Mutating an antibody Fv against a GIY-YIG nuclease family protein

The surface this antibody covers is mostly helix, with some neighboring loop and strand, and it is rich in arginine, lysine and tyrosine. It belongs to a GIY-YIG nuclease family protein from Eubacteriales. Everything said here about structures and binding comes from computed predictions, not measurements.

Target: MYYTYILRCSDNSLYTGITADINRRMSEHFSQNEKCAKYTRTHKAAKLESVWISENRATASKLEYHIKQLTKKQKENIISDKSLALLNKIIPIGNYKYSDIELNIQSK

Starting Fv: VH: QVQLQQPGAELVMPGASVKLSCKASGYIFTDAFFHWVKQRPGEGLEWIGEIDPEEGKVNDNQKFKGKATLTVDKSSSTAYMQLSSLTSEDSAVYYCAREELEDLSIYGMQYWGQGTSVTVSS VL: DIQMTQSPSSLSASLGGKVTITCKASQDIDYLLAWYQHKPGKGPRLLIHYAKNLRPGIPSRFSGSGSGRDYSFSISNLEPVDIATYYCLQLDVVQTFGAGTKLELK

Here is the predicted structure of the unmutated complex.
């Protein structure tokens, strides 16, 4: 399984990424260790807002790419609606399952 | 910024095995893959497989099952490919490459080694 | 496995001209395709990813297009440094290179 995720940073910006291990990746982002993203190194991760499960890296990468092309308002709609409907005519959104593991990681 | 170091050449006997190395240096993101690519003299590029250095998960070309074994030492950021039961068909240049998913959302192998020339001769 | 049919196998073109190379996949790859330049004695160089997007630092005279199964790569205003072999790569699960296109200048 592979994960496509949206993080909210402390400056209220949004970061999109993919990973094979969501718990490990969130630990790296939230601790800002040397393995976190370039972006989250200077924009501290505050909350995991949205997680989408797919079968493999190629499928997750397709979603990541198209989310990154969206405006911030459109990304906020994905977060609030828990839905990829706005991408329905661009990618086969049925390949993605919303995940309840968007628990608040407030390790501090 | 990532640089990949491969040995320049390996001369090996038929029926033997060889373990090729690819050491990554520079700034390294955890969501990345090492890839291996084969090119025989006068032929095109052929993808062998990829390995996730954090999970050790391999995704490879079935053509190379039993021929190529991918491993990684994540503490040293070094990928390895072992080629077994070598024949003249295995004489080729073998490239390692690294795909980093975090760098400007680039999809594909961004960083390449210079290749290792493997020659199988009796 | 996804098969990639790359055409032509070789090209000869004039300085300042334009060439187009095509790749056809055996199934829909949904833009997961890259274009590489390969010169002897060096590792390949990623030019274009996700079918259409230039890697930062690549000149705008390189371009990519296409969708579904059918993709194209073009070089305009050809320069001597463009002498190389060019490959498409599909990245959906098990990755597959096209057979390559050798570019020569007249």
């Amino acid at each position: 399984m592979y994960y496509t995720y949206i993080l909210r940073c402390s400056d209220n910006s949004l970061y999109t990424g993919i990973t094979a291990d969501i718990n490990r990746r969130m630990s790296e982002h939230f601790s800002q260790n040397e393995k976190c993203a370039k972006y989250t190194r200077t924009h501290k991760a505050a909350k995991l807002e949205s997680v989408w499960i797919s079968e493999n890296r190629a499928t997750a990468s397709k979603l990541e790419y198209h989310i990154k092309q969206l405006t911030k308002k459109q990304k906020e709609n994905i977060i609030s609606d828990k839905s990829l409907a706005l991408l329905n005519k661009i990618i086969p959104i049925g390949n993605y399952k919303y995940s309840d593991i968007e628990l608040n990681i407030q390790s501090k | 910024q990532v640089q990949l170091q491969q040995p320049g050449a390996e001369l090996v006997m038929p029926g033997a095995s060889v373990k090729l190395s690819c050491k990554a240096s520079g700034y390294i993101f955890t969501d990345a893959f090492f890839h291996w690519v084969k090119q025989r003299p006068g032929e095109g590029l052929e993808w062998i497989g990829e390995i996730d250095p954090e999970e050790g998960k391999v995704n490879d070309n079935q053509k190379f099952k039993g021929k190529a074994t991918l491993t990684v030492d994540k503490s040293s950021s070094t990928a390895y490919m072992q080629l077994s039961s070598l024949t003249s068909e295995d004489s080729a240049v073998y490239y390692c490459a690294r795909e980093e998913l975090e760098d400007l959302s680039i999809y594909g192998m961004q960083y390449w080694g210079q290749g290792t020339s493997v020659t199988v001769s009796s | 496995d996804i098969q990639m049919t790359q055409s032509p196998s070789s090209l000869s073109a004039s300085l300042g001209g334009k060439v187009t190379i095509t790749c056809k996949a055996s199934q829909d790859i949904d833009y997961l395709l890259a274009w590489y330049q390969h010169k002897p004695g060096k590792g390949p160089r990623l030019l274009i990813h996700y079918a259409k997007n230039l890697r930062p630092g690549i000149p705008s005279r390189f371009s990519g297009s296409g969708s579904g199964r059918d993709y194209s790569f073009s070089i305009s205003n050809l320069e001597p440094v463009d002498i190389a072999t060019y490959y498409c790569l599909q990245l959906d699960v098990v990755q597959t290179f096209g057979a390559g296109t050798k570019l020569e200048l007249k």

Antibody residues are marked heavy or light and numbered sequentially along each chain; unmarked residues are the target's. Each design is made from, and compared with, the parent sequence, meaning the best one so far.

1. Heavy Glu99→Tyr is expected to reduce affinity. In the parent sequence this CDR-H3 glutamate forms a salt bridge with Arg57. The mutant cannot be placed reliably on the target, so its contacts are unknown, but a bulky, neutral ring is probably a poor substitute for a carboxylate beside arginine.

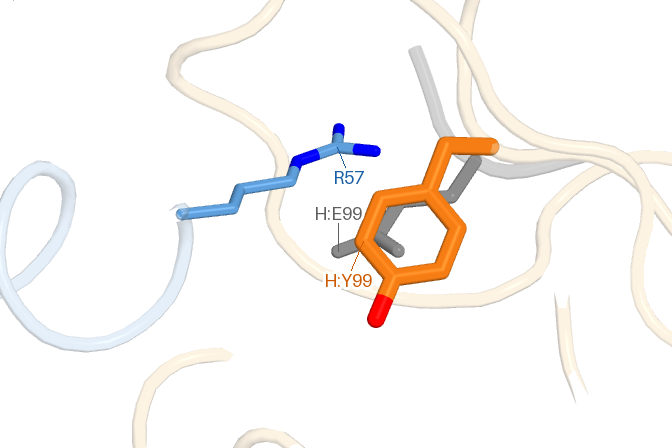
Heavy Glu99→Tyr beside Arg57, with the old side chain gray, the new one orange and target residues blue. Here and below, any dashes link polar atoms that lie close in one sampled model; the text follows the consensus of the predictions, so the two can differ.

2. Together, heavy Phe29→Met, Thr30→Gln and Glu50→Asp with light Asp92→Ile are expected to reduce affinity sharply. The two CDR-H1 residues normally touch Lys38, Arg24, Glu28 and Lys35, while heavy Glu50 pairs with Arg57 and light Asp92 with Lys62. No dependable binding geometry emerges. Shortening one acid and removing another could undo both salt bridges, though no single mutation can be blamed.

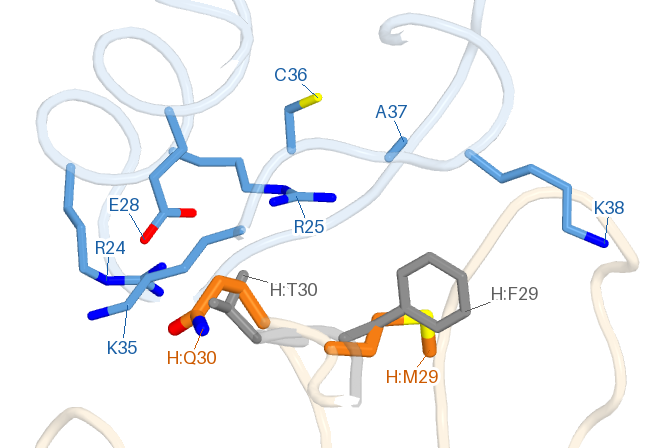
Heavy Thr30→Gln and Phe29→Met near Arg24, Glu28, Lys35 and Lys38.

3. With heavy Phe33→Leu, expected affinity stays about the same. Leucine rests against Arg57 just as phenylalanine does, suggesting that this CDR-H1 contact can be made without an aromatic ring. The parent sequence is kept.

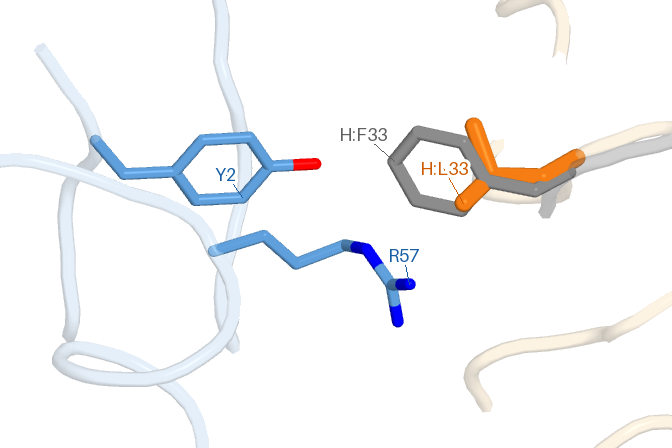
Heavy Phe33→Leu with Tyr2 and Arg57.

4. Combining heavy Glu54→Tyr and Glu99→Trp with light Tyr50→Leu and Asp92→Asn gives a large expected drop in affinity. The design removes the acids that pair with Lys35, Arg57 and Lys62, along with the ring that lies against Tyr65. Its placement is uncertain, but losing so much charge complementarity on a basic surface is a plausible cause.

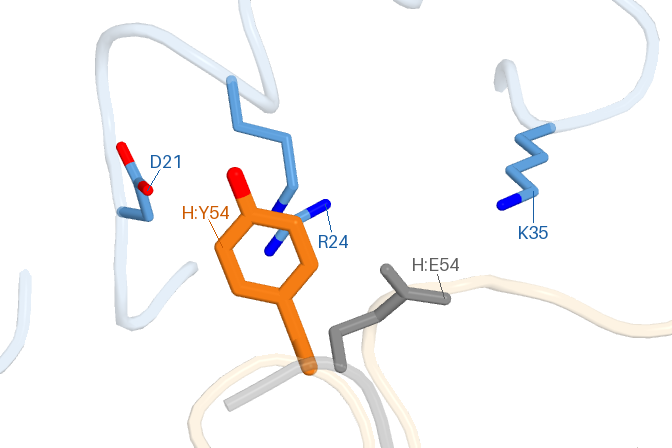
Heavy Glu54→Tyr near Asp21, Arg24 and Lys35, with the variant overlaid on the earlier design's pose.

5. Heavy Asp31→Tyr plus Ser105→Asn leaves expected affinity roughly unchanged. The tyrosine still touches Thr19 but gives up aspartate's hydrogen bond there and its salt bridges to Arg24 and Arg25. The asparagine stays against Lys68 without serine's hydrogen bond, and heavy Thr30 loses its hydrogen bonds too. The contacts do not explain why this costs so little. Neither mutation is retained.

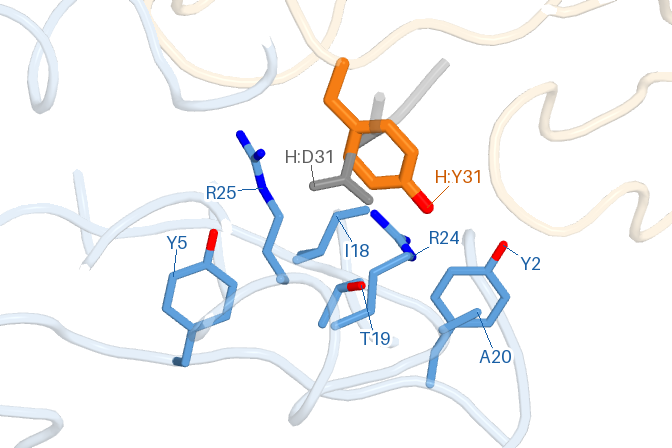
Heavy Asp31→Tyr beside Thr19, Arg24 and Arg25.

6. Affinity is expected to fall with heavy Glu102→Tyr and Ser105→Trp. In CDR-H3, the glutamate hydrogen-bonds to Tyr15 and pairs with Arg25, and the serine hydrogen-bonds to Lys68. Two large aromatics may crowd this loop, although the modelled complex is too uncertain to show it.

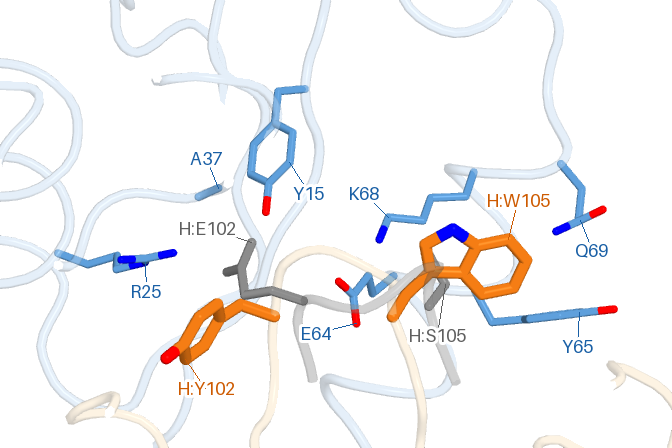
Heavy Glu102→Tyr and Ser105→Trp among Tyr15, Arg25 and Lys68.

7. Light Asp92→Trp alone is expected to reduce affinity greatly. It replaces the CDR-L3 salt bridge partner of Lys62, and the Fv no longer finds a well-defined position. A large, mostly nonpolar side chain apparently suits this spot badly, whether through crowding or the lack of a good polar partner for the lysine.

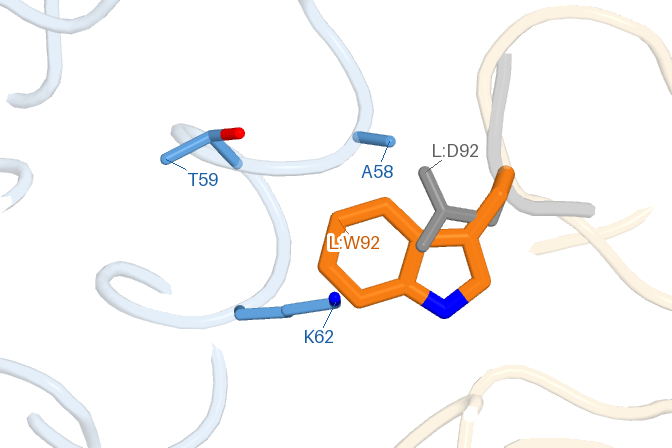
Light Asp92→Trp near Ala58, Thr59 and Lys62, with the variant superimposed on the earlier design's pose.

8. Little change in affinity is expected from heavy Ile28→Thr with light Asp30→Ser. Heavy position 28 has no lasting contact either way. The light serine loses aspartate's contact with Lys62, while heavy Tyr27 lets go of Arg41 and light Leu32 of Ala58. These contacts seem dispensable here, but the parent sequence stays.

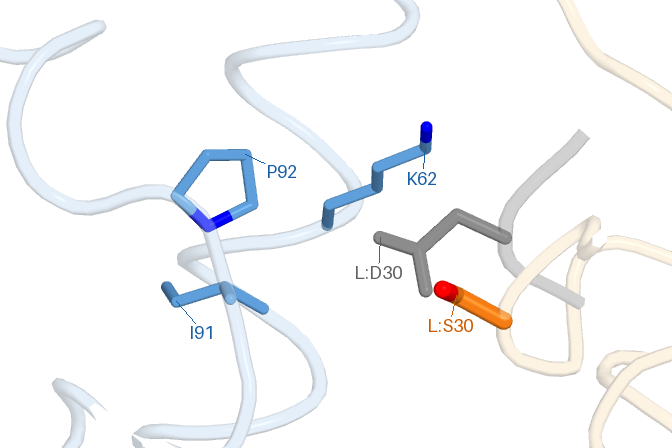
Light Asp30→Ser with Lys62, Ile91 and Pro92.

9. Heavy Phe33→Arg with light Asp30→Pro, Tyr50→Phe and Val93→Thr is expected to reduce affinity severely. The original residues meet Arg57, Lys62 and Tyr65, with light Val93 just grazing Asn56 and Ala58. There is no trustworthy model of the new interface. Putting an arginine next to Arg57 could cause repulsion, but the light chain mutations may matter as well.

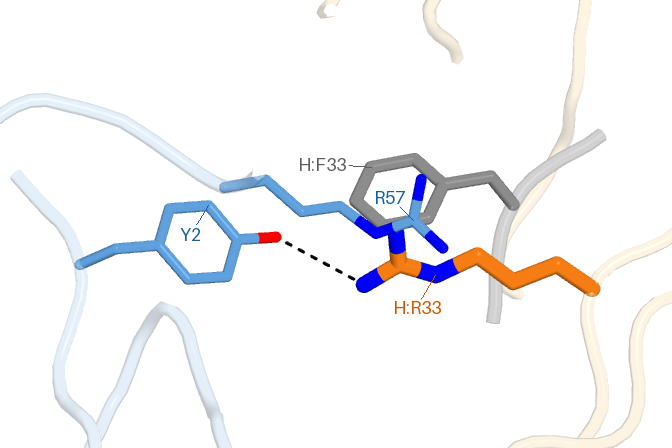
Heavy Phe33→Arg next to Tyr2 and Arg57.

10. For heavy Asp52→Tyr with light Asp30→Lys, Leu32→Gly and Tyr50→Lys, expected affinity is far lower. Heavy Asp52 only skims Tyr2 and Ala20, whereas the three light residues cover Ala58, Lys62 and Tyr65 along one helix. The binding mode is unresolved. Stripping away hydrophobic surface while bringing two lysines toward Lys62 is a likely explanation.

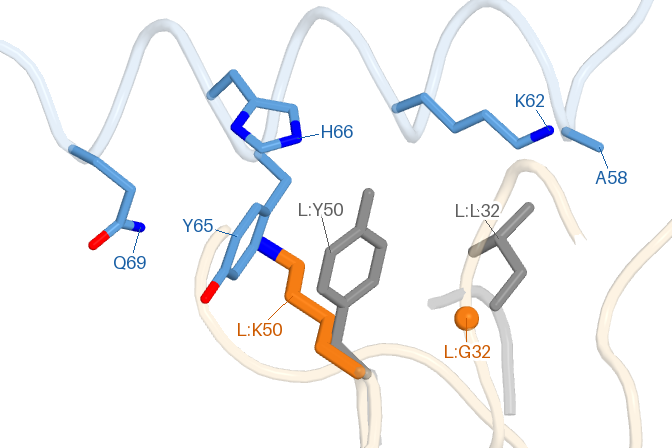
Light Tyr50→Lys and Leu32→Gly facing Ala58, Lys62 and Tyr65, with the variant placed on the earlier design's pose.

11. Heavy Glu55→Lys and light Asp92→Gln are expected to leave affinity about level. The CDR-H2 mutation removes a negative charge near Asp21, and the lysine lies against Ala20 and hydrogen-bonds to its backbone. Light Gln92 holds Lys62 by a hydrogen bond in place of the salt bridge, and CDR-H1 trades contacts at Arg41 and Lys38 for others at Ala20, Arg24 and Arg25. Gains and losses may cancel, and neither mutation carries forward.

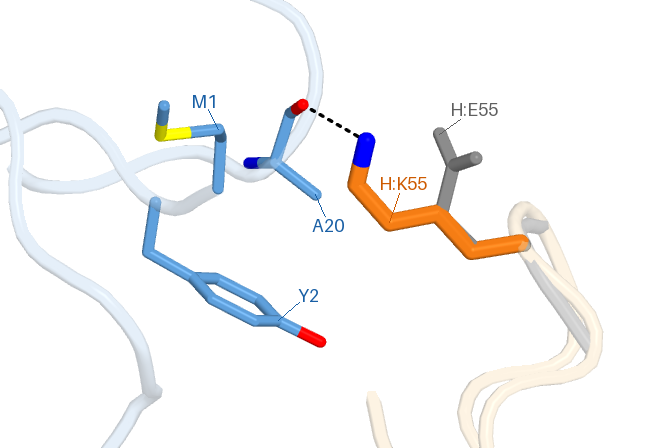
Heavy Glu55→Lys near Met1, Tyr2 and Ala20, with the old binder overlaid on the new pose.

12. Heavy Glu102→Asp is expected to enhance affinity, and this design becomes the parent sequence. The shorter acid loses the hydrogen bond to Tyr15 and the salt bridge to Arg25, and only brushes Tyr15 and Lys68. Heavy Tyr27 and Phe29 also lose packing against Arg41 and Lys38. These contact changes do not account for the gain.

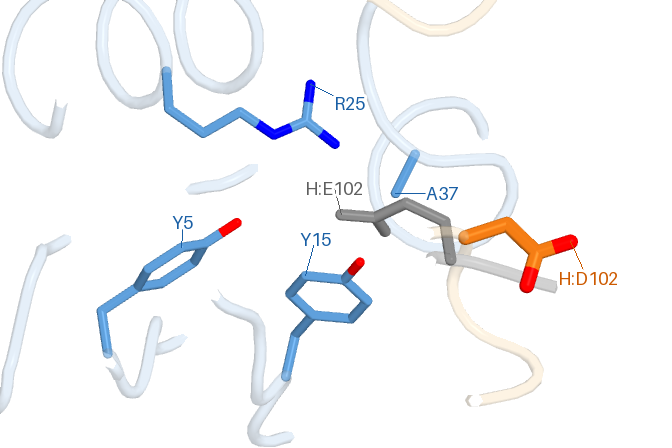
Heavy Glu102→Asp with Tyr15, Arg25 and Ala37.

13. Heavy Tyr27→Val, Asp102→Glu and Ser105→Asp with light Tyr50→Leu bring a steep expected loss of affinity. The first two positions have only glancing contacts in the parent sequence, but heavy Ser105 hydrogen-bonds to Lys68 and light Tyr50 lies against Tyr65. The mutant's orientation is unclear. Losing the light chain ring may contribute, as in design 4, though neither design isolates it.

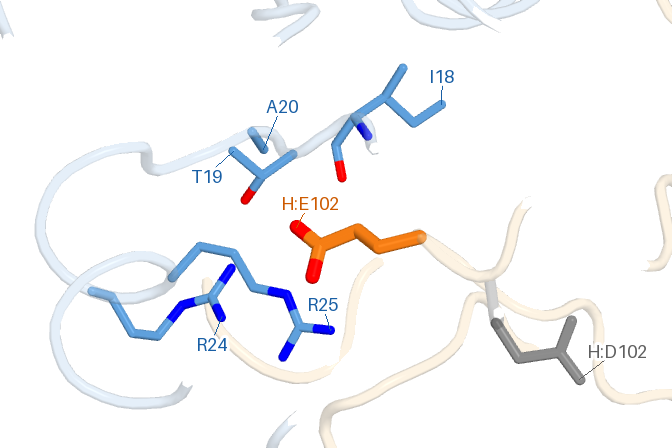
Heavy Asp102→Glu, with Thr19, Arg24 and Arg25 drawn and the variant superimposed on the earlier design's pose.

14. The pair heavy Tyr107→Gln and light Gln95→Asp is expected to reduce affinity substantially. Heavy Tyr107 sits against Ser61 and hydrogen-bonds to Glu64, while light Gln95 hardly reaches Arg57. With no reliable complex to inspect, the tyrosine is the likelier loss: glutamine can hydrogen-bond but lacks a broad ring to lay against the helix.

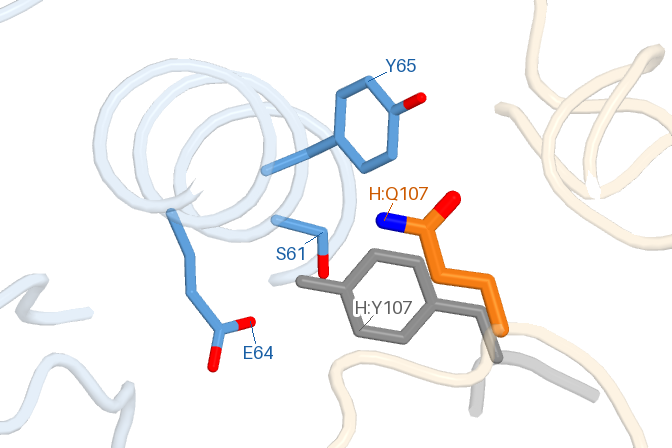
Heavy Tyr107→Gln beside Ser61, Glu64 and Tyr65.

15. Light Tyr31→Ile with light Asp92→Glu is expected to enhance affinity, and both join the parent sequence. The CDR-L1 isoleucine contacts Tyr65, where the tyrosine had no stable partner. Light Asp92 only grazes Ala58 in the outgoing parent, and the longer glutamate restores the salt bridge to Lys62. Either could help, as could heavy Glu55 moving away from Asp21, despite lost hydrogen bonds from heavy Ser105 to Lys68 and heavy Tyr107 to Glu64.

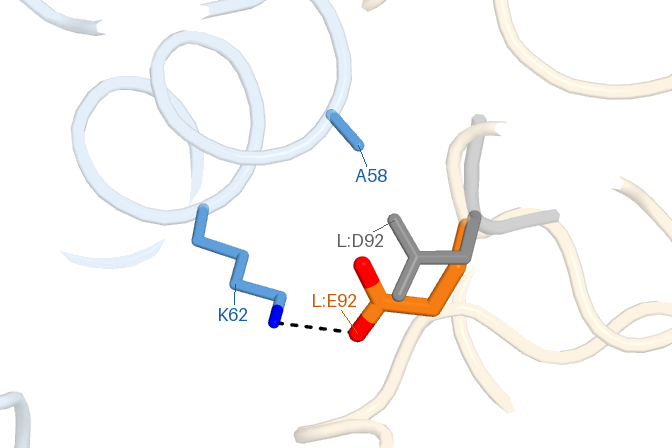
Light Asp92→Glu with Ala58 and Lys62.

16. Expected affinity hardly moves with heavy Asp31→Tyr and Asp102→Glu. The tyrosine exchanges aspartate's contacts with Thr19 and Arg57 and its salt bridge to Arg24 for hydrogen bonds to Arg24 and Glu28. The glutamate goes from faint contacts to touching Ala37 and making backbone-mediated hydrogen bonds with Arg25 and Lys38. This looks like an even trade, and the parent sequence stands.

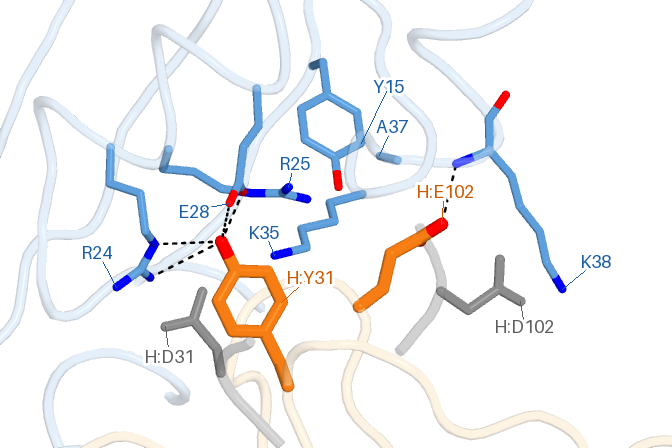
Heavy Asp31→Tyr and Asp102→Glu among Arg24, Arg25, Glu28, Ala37 and Lys38.

17. A large reduction in affinity is expected from heavy Asp102→Glu and Asp103→Met with light Asp30→Glu and Leu32→Glu. Heavy Asp103 nestles against Tyr15, Lys38 and Tyr39 and hydrogen-bonds to the backbone of the last two; methionine keeps only the bond from its own backbone to Lys68. Heavy Glu102 touches Lys38. Light Glu30 gains a salt bridge to Lys62 but loses a hydrogen bond to His66, light Glu32 loses leucine's contact with Ala58, and heavy Glu55 again approaches Asp21. The new salt bridge apparently cannot make up for these losses.

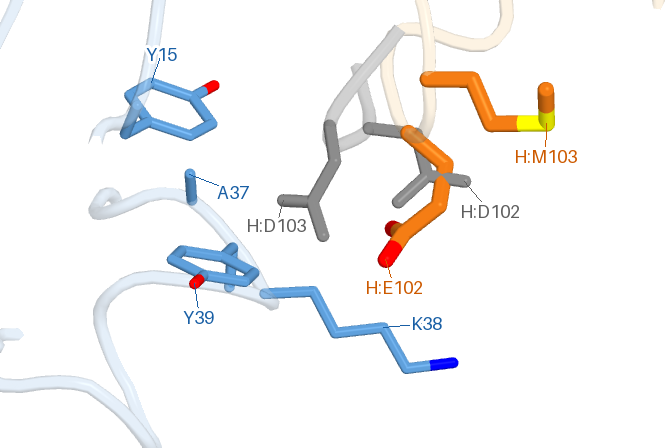
Heavy Asp103→Met and Asp102→Glu near Tyr15, Ala37, Lys38 and Tyr39.

18. Heavy Asp31→His, Asp102→Glu and Ser105→Pro with light Ile31→Gly are expected to enhance affinity, and all are kept. The Fv shifts on the target. Heavy His31 leaves Thr19, Arg24 and Arg57 to lie against Lys35 and hydrogen-bond to its backbone, while heavy Glu102 regains its bonds to Tyr15 and Arg25. The proline trades serine's hydrogen bond to Glu64 for packing against Lys68. Light Gly31 gives up Tyr65, but heavy Tyr107 now rests on that residue and hydrogen-bonds to its backbone and to Glu64. Proline may brace CDR-H3 and glycine may make room, though the credit belongs to the combination.

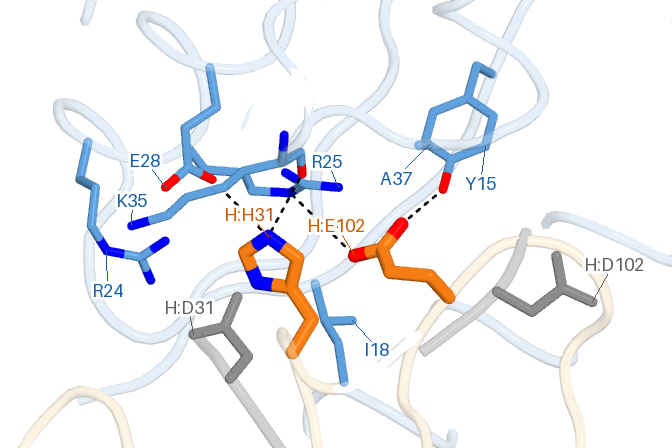
Heavy Asp31→His and Asp102→Glu with Tyr15, Arg25 and Lys35.

Design 18 is the best overall, with a confidently modelled interface and a much higher predicted affinity than the start. Its net mutations are heavy Asp31→His and Ser105→Pro and light Tyr31→Gly and Asp92→Glu.

Final Fv: VH: QVQLQQPGAELVMPGASVKLSCKASGYIFTHAFFHWVKQRPGEGLEWIGEIDPEEGKVNDNQKFKGKATLTVDKSSSTAYMQLSSLTSEDSAVYYCAREELEDLPIYGMQYWGQGTSVTVSS VL: DIQMTQSPSSLSASLGGKVTITCKASQDIDGLLAWYQHKPGKGPRLLIHYAKNLRPGIPSRFSGSGSGRDYSFSISNLEPVDIATYYCLQLEVVQTFGAGTKLELK

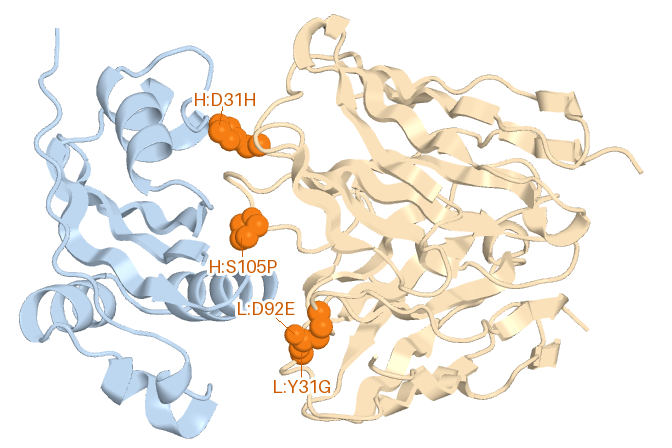
The final complex, with the target pale blue, the binder pale orange and side chains that differ from the start as orange spheres.

For this target, the predictions favor well-placed acids facing the basic residues: heavy Glu50 and Glu99 at Arg57, and light Glu92 at Lys62. Heavy position 102 also suits an acid, with the better length depending on its neighbors. Heavy Asp103 appears valuable for its hydrogen bonds to the backbone of Lys38 and Tyr39.

Along the helix carrying Ala58, Ser61 and Tyr65, they favor aromatic and hydrophobic cover from heavy Tyr107, light Tyr50 and light Leu32, although those positions change only alongside others. Heavy position 33 accepts phenylalanine or leucine against Arg57. Heavy position 31 is permissive, and position 105 accommodates compact residues near Lys68.

The predictions argue most directly against large aromatics at heavy 99 and light 92. Less certainly, they also disfavor positive charges beside Arg57 or Lys62, aromatics at heavy 102 and 105 together, and giving up hydrophobic packing for extra charge.